# A minibinder interface on malto-oligosyltrehalose synthase

The target, malto-oligosyltrehalose synthase from Cupriavidus (possibly a single domain): MNLTSILVTLSLASSVAVSSTPVEKKLLGISPGEFAQQFNAVAQEGGATLALPVFGAKGGWHRAHPGAGVSVLVRAAPTGHALDEVVVVCRSAEQCLLTIFTVAKAIDADVDPHLLQYFIAARVASQIGEVALVMSGLVYVVISPKDEDYVALVIRPYKPQEALTAQRQA

The starting 80-residue minibinder: MTREELEDLIEKFAKKKEGFSEEIKILAKKIMKEYGINLEDEEYDLKELRSKILVIMGDPENDELVIEVLEDVYTEIRDL

Predicted starting complex, target first:
């Protein structure tokens, strides 16, 4: 059994025990407007030129294009004041990783950017298509279809049934 | 998922665009074909289908009403 296999197994099985609550609360406790504000603060701190506009108060999906070849989509839960999904779609490598890290940091201030970067790069190189990682109470789904020029990252609150479904379909 | 199931979802959500439902349904299928969702296929791999719908949703050049329909379709199939 190698270290990579142990880490992947522990991430899928044990992350529930390690990261029990803050991530779901953050997604449920952060509105579309608060997310855009956090995104912009993280981008400015890192010296990036990425920016999200003020998202409207509408429930459902909100979309913006903070940089060339990158899109950020967020879904407000039916209660209208908390997000339940964040999506990054990249067709440009230039700003893709920067946007992904900015989004992840805006959602989880404690995220380890090196671990996330390693996970994304390893999964893109593997050409598996869709792989999920559970980290700090979040599900990160990296979508990198074989022979396509785009990458997507989906971030949702960890729910064991949804994580198993995403893993099964990967 | 089958072609019939996908077309039923598109029609379901296109009908919510009162006055434009048939036009939006036709345009959605055209755009999906442009992004590699072959509507002649009998069945779709869910992972591939979801990822292509996300790419359509993330392209600012696409029709806003079509994107709204496909956002609802994506929401229905994201957990399957």
């Amino acid at each position: 059994m190698n270290l990579t296999s142990i880490l992947v197994t522990l991430s899928l099985a044990s992350s529930v025990a390690v990261s029990s609550t803050p991530v779901e609360k953050k997604l449920l406790g952060i509105s579309p407007g608060e997310f855009a504000q956090q995104f912009n603060a993280v981008a400015q701190e890192g010296g990036a030129t990425l920016a999200l506009p003020v998202f409207g108060a509408k429930g459902g999906w909100h979309r913006a294009h903070p940089g060339a070849g990158v899109s950020v989509l967020v879904r407000a839960a039916p209660t209208g004041h908390a997000l339940d999904e964040v999506v990054v779609v990249c067709r440009s490598a230039e700003q893709c990783l920067l946007t992904i890290f900015t989004v992840a940091k805006a959602i989880d201030a404690d995220v380890d950017p090196h671990l996330l970067q390693y996970f994304i790069a390893a999964r893109v190189a593997s050409q598996i298509g869709e792989v999920a990682l559970v980290m700090s109470g979040l599900v990160y789904v990296v979508i990198s279809p074989k022979d396509e020029d785009y990458v997507a990252l989906v971030i949702r609150p960890y729910k064991p049934q949804e994580a198993l479904t995403a893993q099964r379909q990967a | 998922m089958t072609r019939e199931e996908l077309e039923d979802l598109i029609e379901k959500f296109a009908k919510k665009k009162e006055g434009f439902s048939e036009e939006i349904k036709i345009l959605a299928k055209k755009i999906m074909k442009e992004y590699g969702i072959n509507l002649e296929d009998e069945e779709y791999d869910l992972k591939e289908l979801r990822s292509k719908i996300l790419v359509i949703m993330g392209d600012p050049e696409n029709d806003e009403l079509v994107i709204e329909v496909l956002e609802d379709v994506y929401t229905e199939i994201r957990d399957l």

The site lay mainly on the target's β-strands. The binder's helix 3 reached target Leu73, Val87, Glu130 and Tyr150, while helix 4 met target Trp61 and a charged patch including Arg63, Arg75, Glu85 and Arg156. All structures and outcomes were computed by a predictive model, and none was measured. Each design was compared with the baseline, the best sequence up to that point.

## The two contacting helices

The first design put threonine in place of Lys47, glutamate in place of Met57 and aspartate in place of Glu64. The lysine had rested against target Glu130 and Ala170, the methionine against Leu73, and the glutamate had grazed Arg63. The design ranked far lower and could not be placed reliably. A charge beside the nonpolar target Leu73 may have been costly.

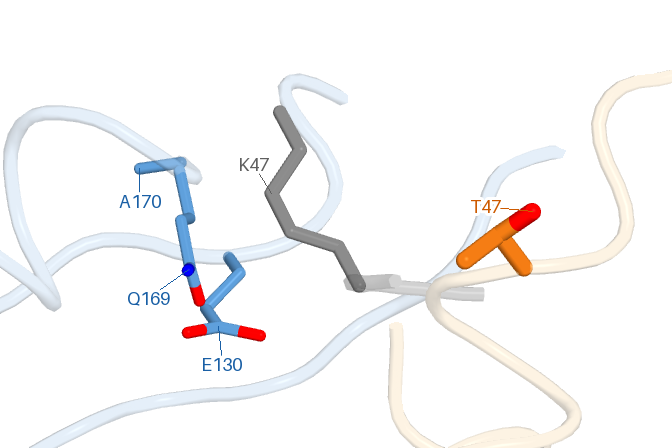
Threonine (orange) in place of Lys47 (gray), laid onto the baseline pose near target Glu130, Gln169 and Ala170 (blue). Each close-up shows one of several predicted models, with close polar atoms joined by dashes; the text counts only contacts that most of the models share.

Next came methionine in place of Ser51, isoleucine in place of Glu71 and phenylalanine in place of Arg78. Ser51 had brushed target Ile143 and Pro145; Glu71 and Arg78 had formed salt bridges with target Arg63 and Glu85, respectively. Predicted binding was much worse, with no dependable pose. Nonpolar side chains could not have preserved those bridges, a plausible cause.

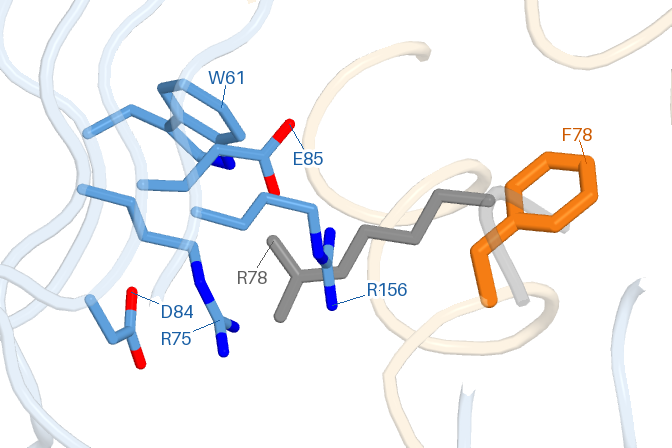
Phenylalanine in place of Arg78, with target Trp61, Arg75, Asp84, Glu85 and Arg156.

Another design had tyrosine in place of Arg50, which had paired with target Glu130, and histidine in place of Leu80, a loop residue skimming target Thr165 and Gln169. The modelled interaction became far weaker and its geometry uncertain. Removing the charge pair may have contributed.

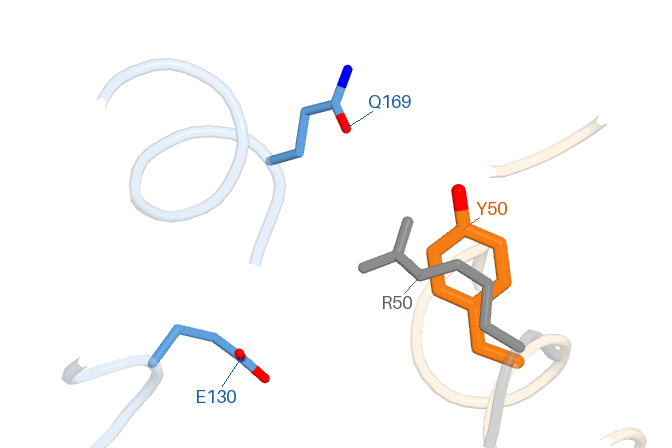
Tyrosine in place of Arg50, with target Glu130 and Gln169.

Histidine in place of Lys47, beside target Glu130 and Ala170, was combined with tyrosine in place of Gly58, whose backbone had hydrogen-bonded to target Ser71. This ranked much lower, again without a trustworthy pose. Glycine allows a helix to approach closely, so the ring may have lacked room.

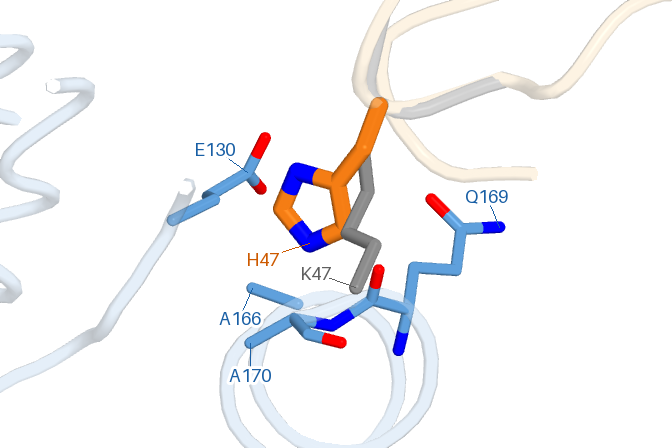
Histidine in place of Lys47, laid onto the baseline pose near target Glu130, Ala166, Gln169 and Ala170.

## Helix 4 and the face of helix 3

Phenylalanine in place of Glu71 came with arginine in place of Asp79 and alanine in place of Leu80. The acids had formed salt bridges with target Arg63 and Arg156, respectively, while the leucine had been peripheral. The design was predicted to bind far more weakly. Phe71 lay against target Trp61, Arg63 and Leu73, but Arg79 and Ala80 found no stable partner. The added packing apparently did not repay the lost charge pairs.

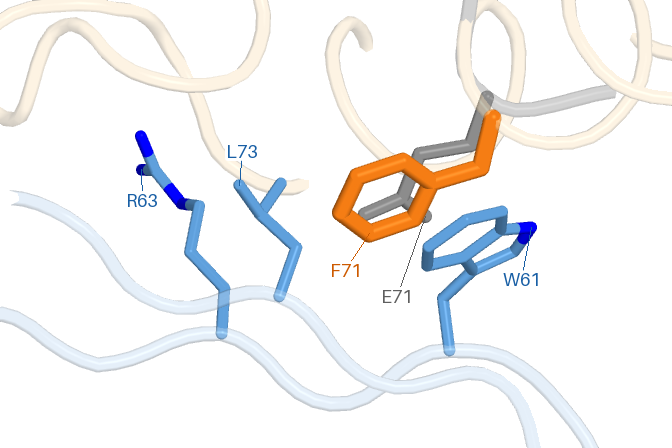
Phenylalanine in place of Glu71, with target Trp61, Arg63 and Leu73.

The following design carried tyrosine in place of Ser51 and aspartate in place of Thr75. The serine had scarcely reached target Ile143 and Pro145; the threonine had hydrogen-bonded to target Trp61 and touched Arg75. The pair was predicted to boost binding and became the baseline. Tyr51 spread across target Ile143, Pro145, Tyr150 and Ala152. Binder Asp75 kept the hydrogen bond and added a salt bridge to target Arg75, while binder Tyr74 and Arg78 gained hydrogen bonds to target Arg156. Either fuller packing or better charge matching could explain the gain.

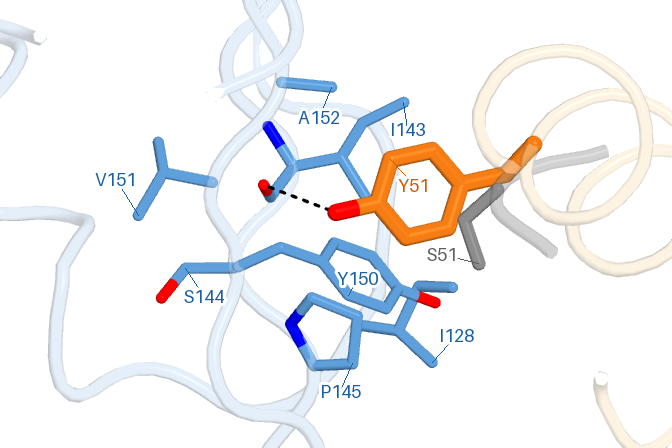
Tyrosine in place of Ser51, with target Ile143, Pro145, Tyr150 and Ala152.

Leucine was then tried in place of both Tyr51, on that nonpolar patch, and Tyr74, which had leaned on target Trp61 and hydrogen-bonded to Glu85 and Arg156. The result ranked far lower. Leu51 retained only target Ile143 and Tyr150, and Leu74 only Trp61. Leucine has no hydroxyl, so the vanished hydrogen bonds at position 74 were a likely cost.

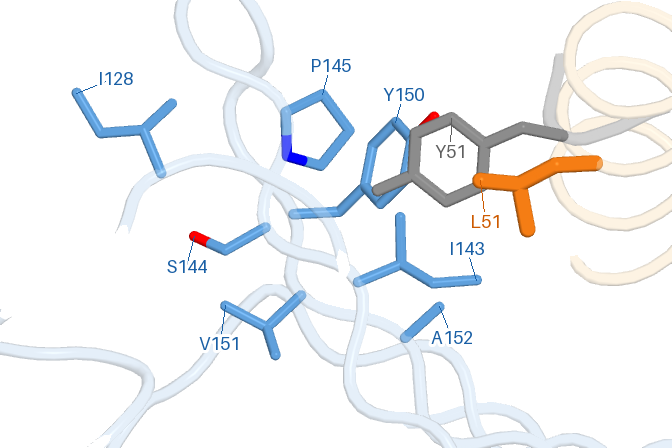
Leucine in place of Tyr51, with target Ile143, Pro145, Tyr150 and Ala152.

## Around target Trp61 and Arg63

One design combined glutamate in place of Lys47, phenylalanine in place of Met57 and methionine in place of Ile67. The old residues had touched target Glu130, Trp61 and Arg63, respectively. The changes were predicted to diminish binding greatly. Phe57 contacted target Trp61 and Leu73, and Met67 stayed on Arg63, but Glu47 now sat near the like charge of target Glu130, suggesting repulsion.

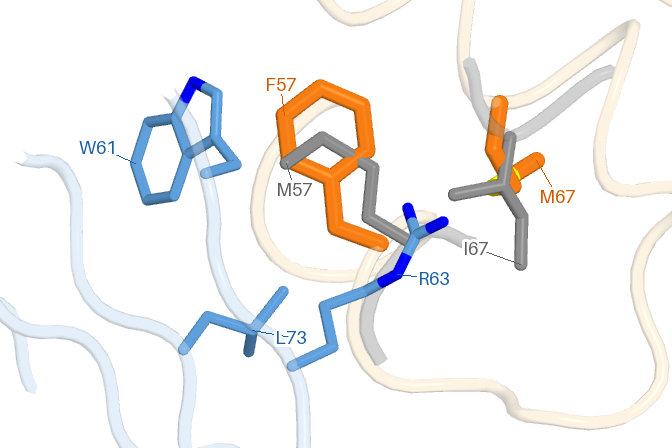
Phenylalanine in place of Met57 and methionine in place of Ile67, with target Trp61, Arg63 and Leu73.

Arginine in place of Tyr51, on the patch around target Ile143, was paired with valine in place of Ile67, against target Arg63. The ranking was essentially unchanged, and the baseline stood. Val67 kept its contact, whereas Arg51 touched only Ile143. The tyrosine's broad packing therefore seemed dispensable here, for reasons the contacts did not reveal.

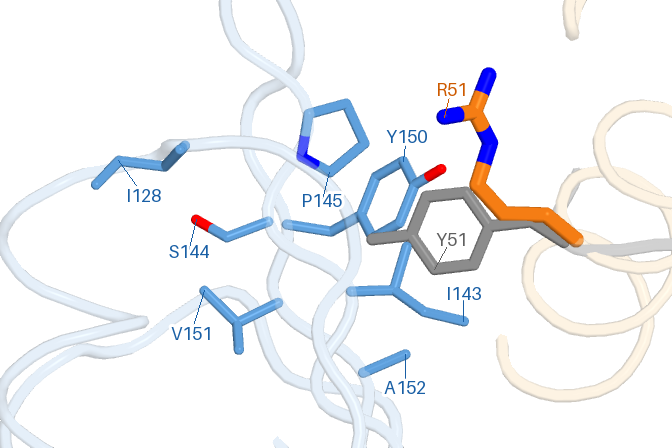
Arginine in place of Tyr51, with target Ile143, Pro145, Tyr150 and Ala152.

Serine in place of Glu48, which had no lasting target contact, accompanied glutamine in place of Met57, which had rested on target Trp61. Predicted binding was far worse, and no convincing pose emerged. A polar amide may have suited this nonpolar surface poorly.

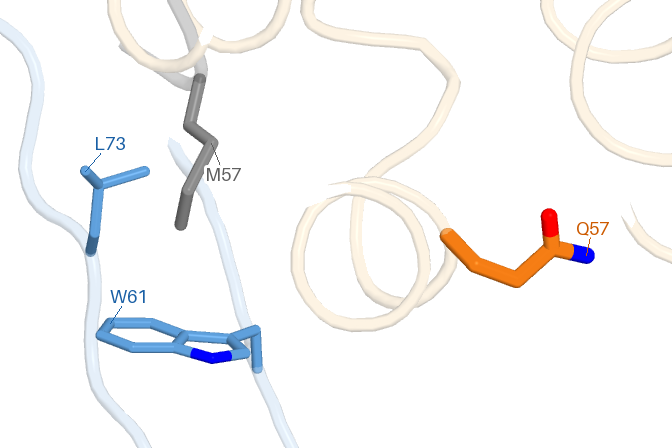
Glutamine in place of Met57, laid onto the baseline pose near target Trp61 and Leu73.

Aspartate in place of Asn38 and histidine in place of Asp63, both at loop positions without persistent target contact, joined lysine in place of Ile67, against target Arg63. The modelled interaction grew stronger, and all three changes were carried forward. The loop residues still had no steady partner, and Lys67 lay against target Arg63 despite their like charges. These contacts did not explain the improvement.

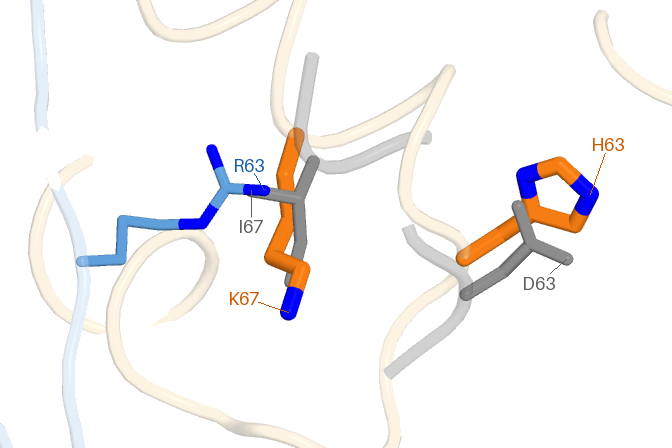
Lysine in place of Ile67 and histidine in place of Asp63, with target Arg63.

## The target's loops and neighbouring strands

The next design had glutamate in place of Tyr51, arginine in place of Pro60 and tyrosine in place of Lys67. In this baseline, Tyr51 also reached target Glu148 and hydrogen-bonded to the Tyr150 backbone; Pro60 touched target His65, and Lys67 touched Arg63. The design ranked much lower. The pose shifted, and although Arg60 and Tyr67 kept their partners, Glu51 held only target Ile143. Since arginine had been tolerated there, negative charge near target Glu148 was a likelier problem than lost packing alone.

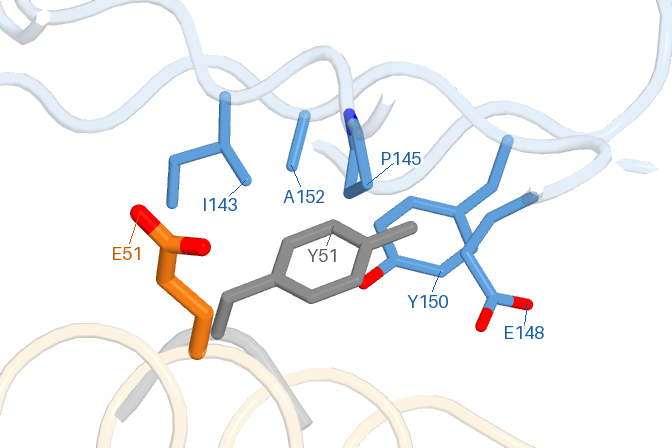
Glutamate in place of Tyr51, with target Ile143, Pro145, Glu148, Tyr150 and Ala152.

Serine in place of Val55 was tested with valine in place of Met57 and tryptophan in place of Asp79. Val55 had touched target Tyr150, Met57 had covered Trp61 and Leu73, and Asp79 had bridged to Lys25 and Arg156. The design was predicted to bind much more weakly. In a shifted pose, Ser55 hydrogen-bonded to target Arg91, but Val57 lost Trp61, and Trp79 merely lay against Arg156. Shorter reach at 57 and lost charge at 79 probably outweighed the new bonds.

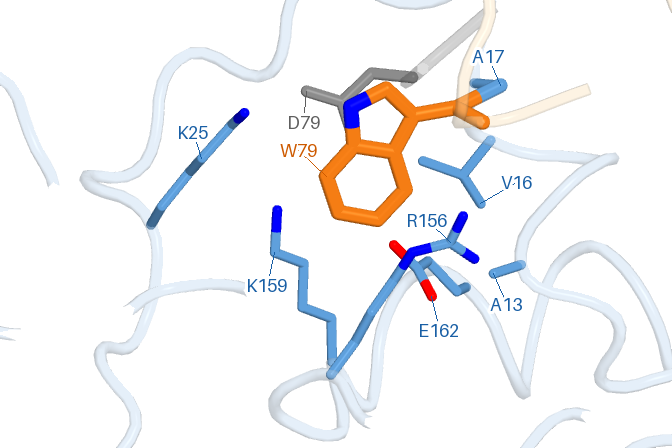
Tryptophan in place of Asp79, with target Lys25, Arg156, Lys159 and Glu162.

Tryptophan in place of Tyr51, which had spanned target Ile143 to Ala152, came with valine in place of Gly58, beside target Ser71. The modelled interaction weakened sharply. Trp51 kept only target Ile143 and Pro145, while Val58 met Ser71, Leu73 and Val89 without the backbone hydrogen bond. The added bulk may have held helix 3 away from the strands.

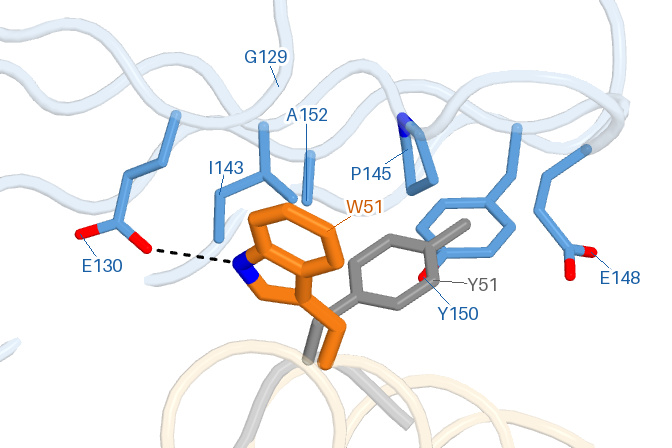
Tryptophan in place of Tyr51, with target Ile143, Pro145, Glu148, Tyr150 and Ala152.

A further design placed glutamine in place of Gly58, leucine in place of Pro60 and glutamate in place of Asp79. Their predecessors had engaged target Ser71, His65 and the Lys25–Arg156 pair, respectively. It ranked far lower. Gln58 hydrogen-bonded to target Ser71, the backbones of Gln58 and Leu60 bonded to target Arg63, and Glu79 turned to Lys159. Binder Glu64 and Glu71 lost their bridges to target Arg63, although Glu61 gained one. This rearrangement of charge pairs may have been the cost.

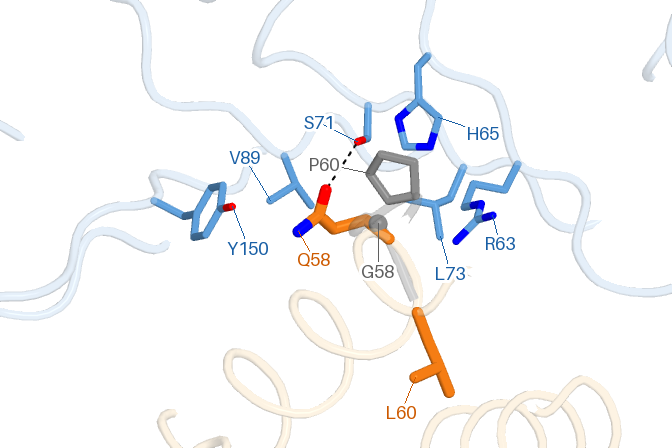
Glutamine in place of Gly58 and leucine in place of Pro60, with target Arg63, His65, Ser71, Leu73 and Val89.

## What the site asks of a binder

The best design carried Asp38, Tyr51, His63, Lys67 and Asp75. It ranked far higher than the start, with a confidently modelled interface.

Its sequence: MTREELEDLIEKFAKKKEGFSEEIKILAKKIMKEYGIDLEDEEYDLKELRYKILVIMGDPENHELVKEVLEDVYDEIRDL

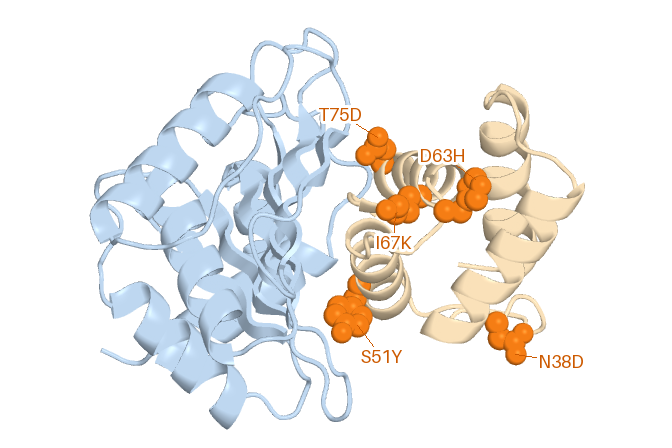
The final complex, with the target pale blue, the binder pale orange and the changed side chains as orange spheres.

Because changes always came in groups, individual preferences remained inferences. Along helix 3, the predictions favored lysine at 47 beside target Glu130, tyrosine at 51 on the Ile143–Tyr150 patch (with arginine tolerated), nonpolar Leu54 and Val55, methionine at 57 over target Trp61 and Leu73, and glycine at 58 against target Ser71.

Along helix 4 and the tail, they favored matched charges: Glu64 and Glu71 for target Arg63, Asp75 for target Arg75, Arg78 for target Asp84 and Glu85, and Asp79 for target Lys25 and Arg156. Binder Tyr74 supplied both aromatic packing and hydrogen bonds. The predictions argued against acids at 47 or 51, polar residues at 57, any enlargement of Gly58, and trading salt bridges for nonpolar bulk.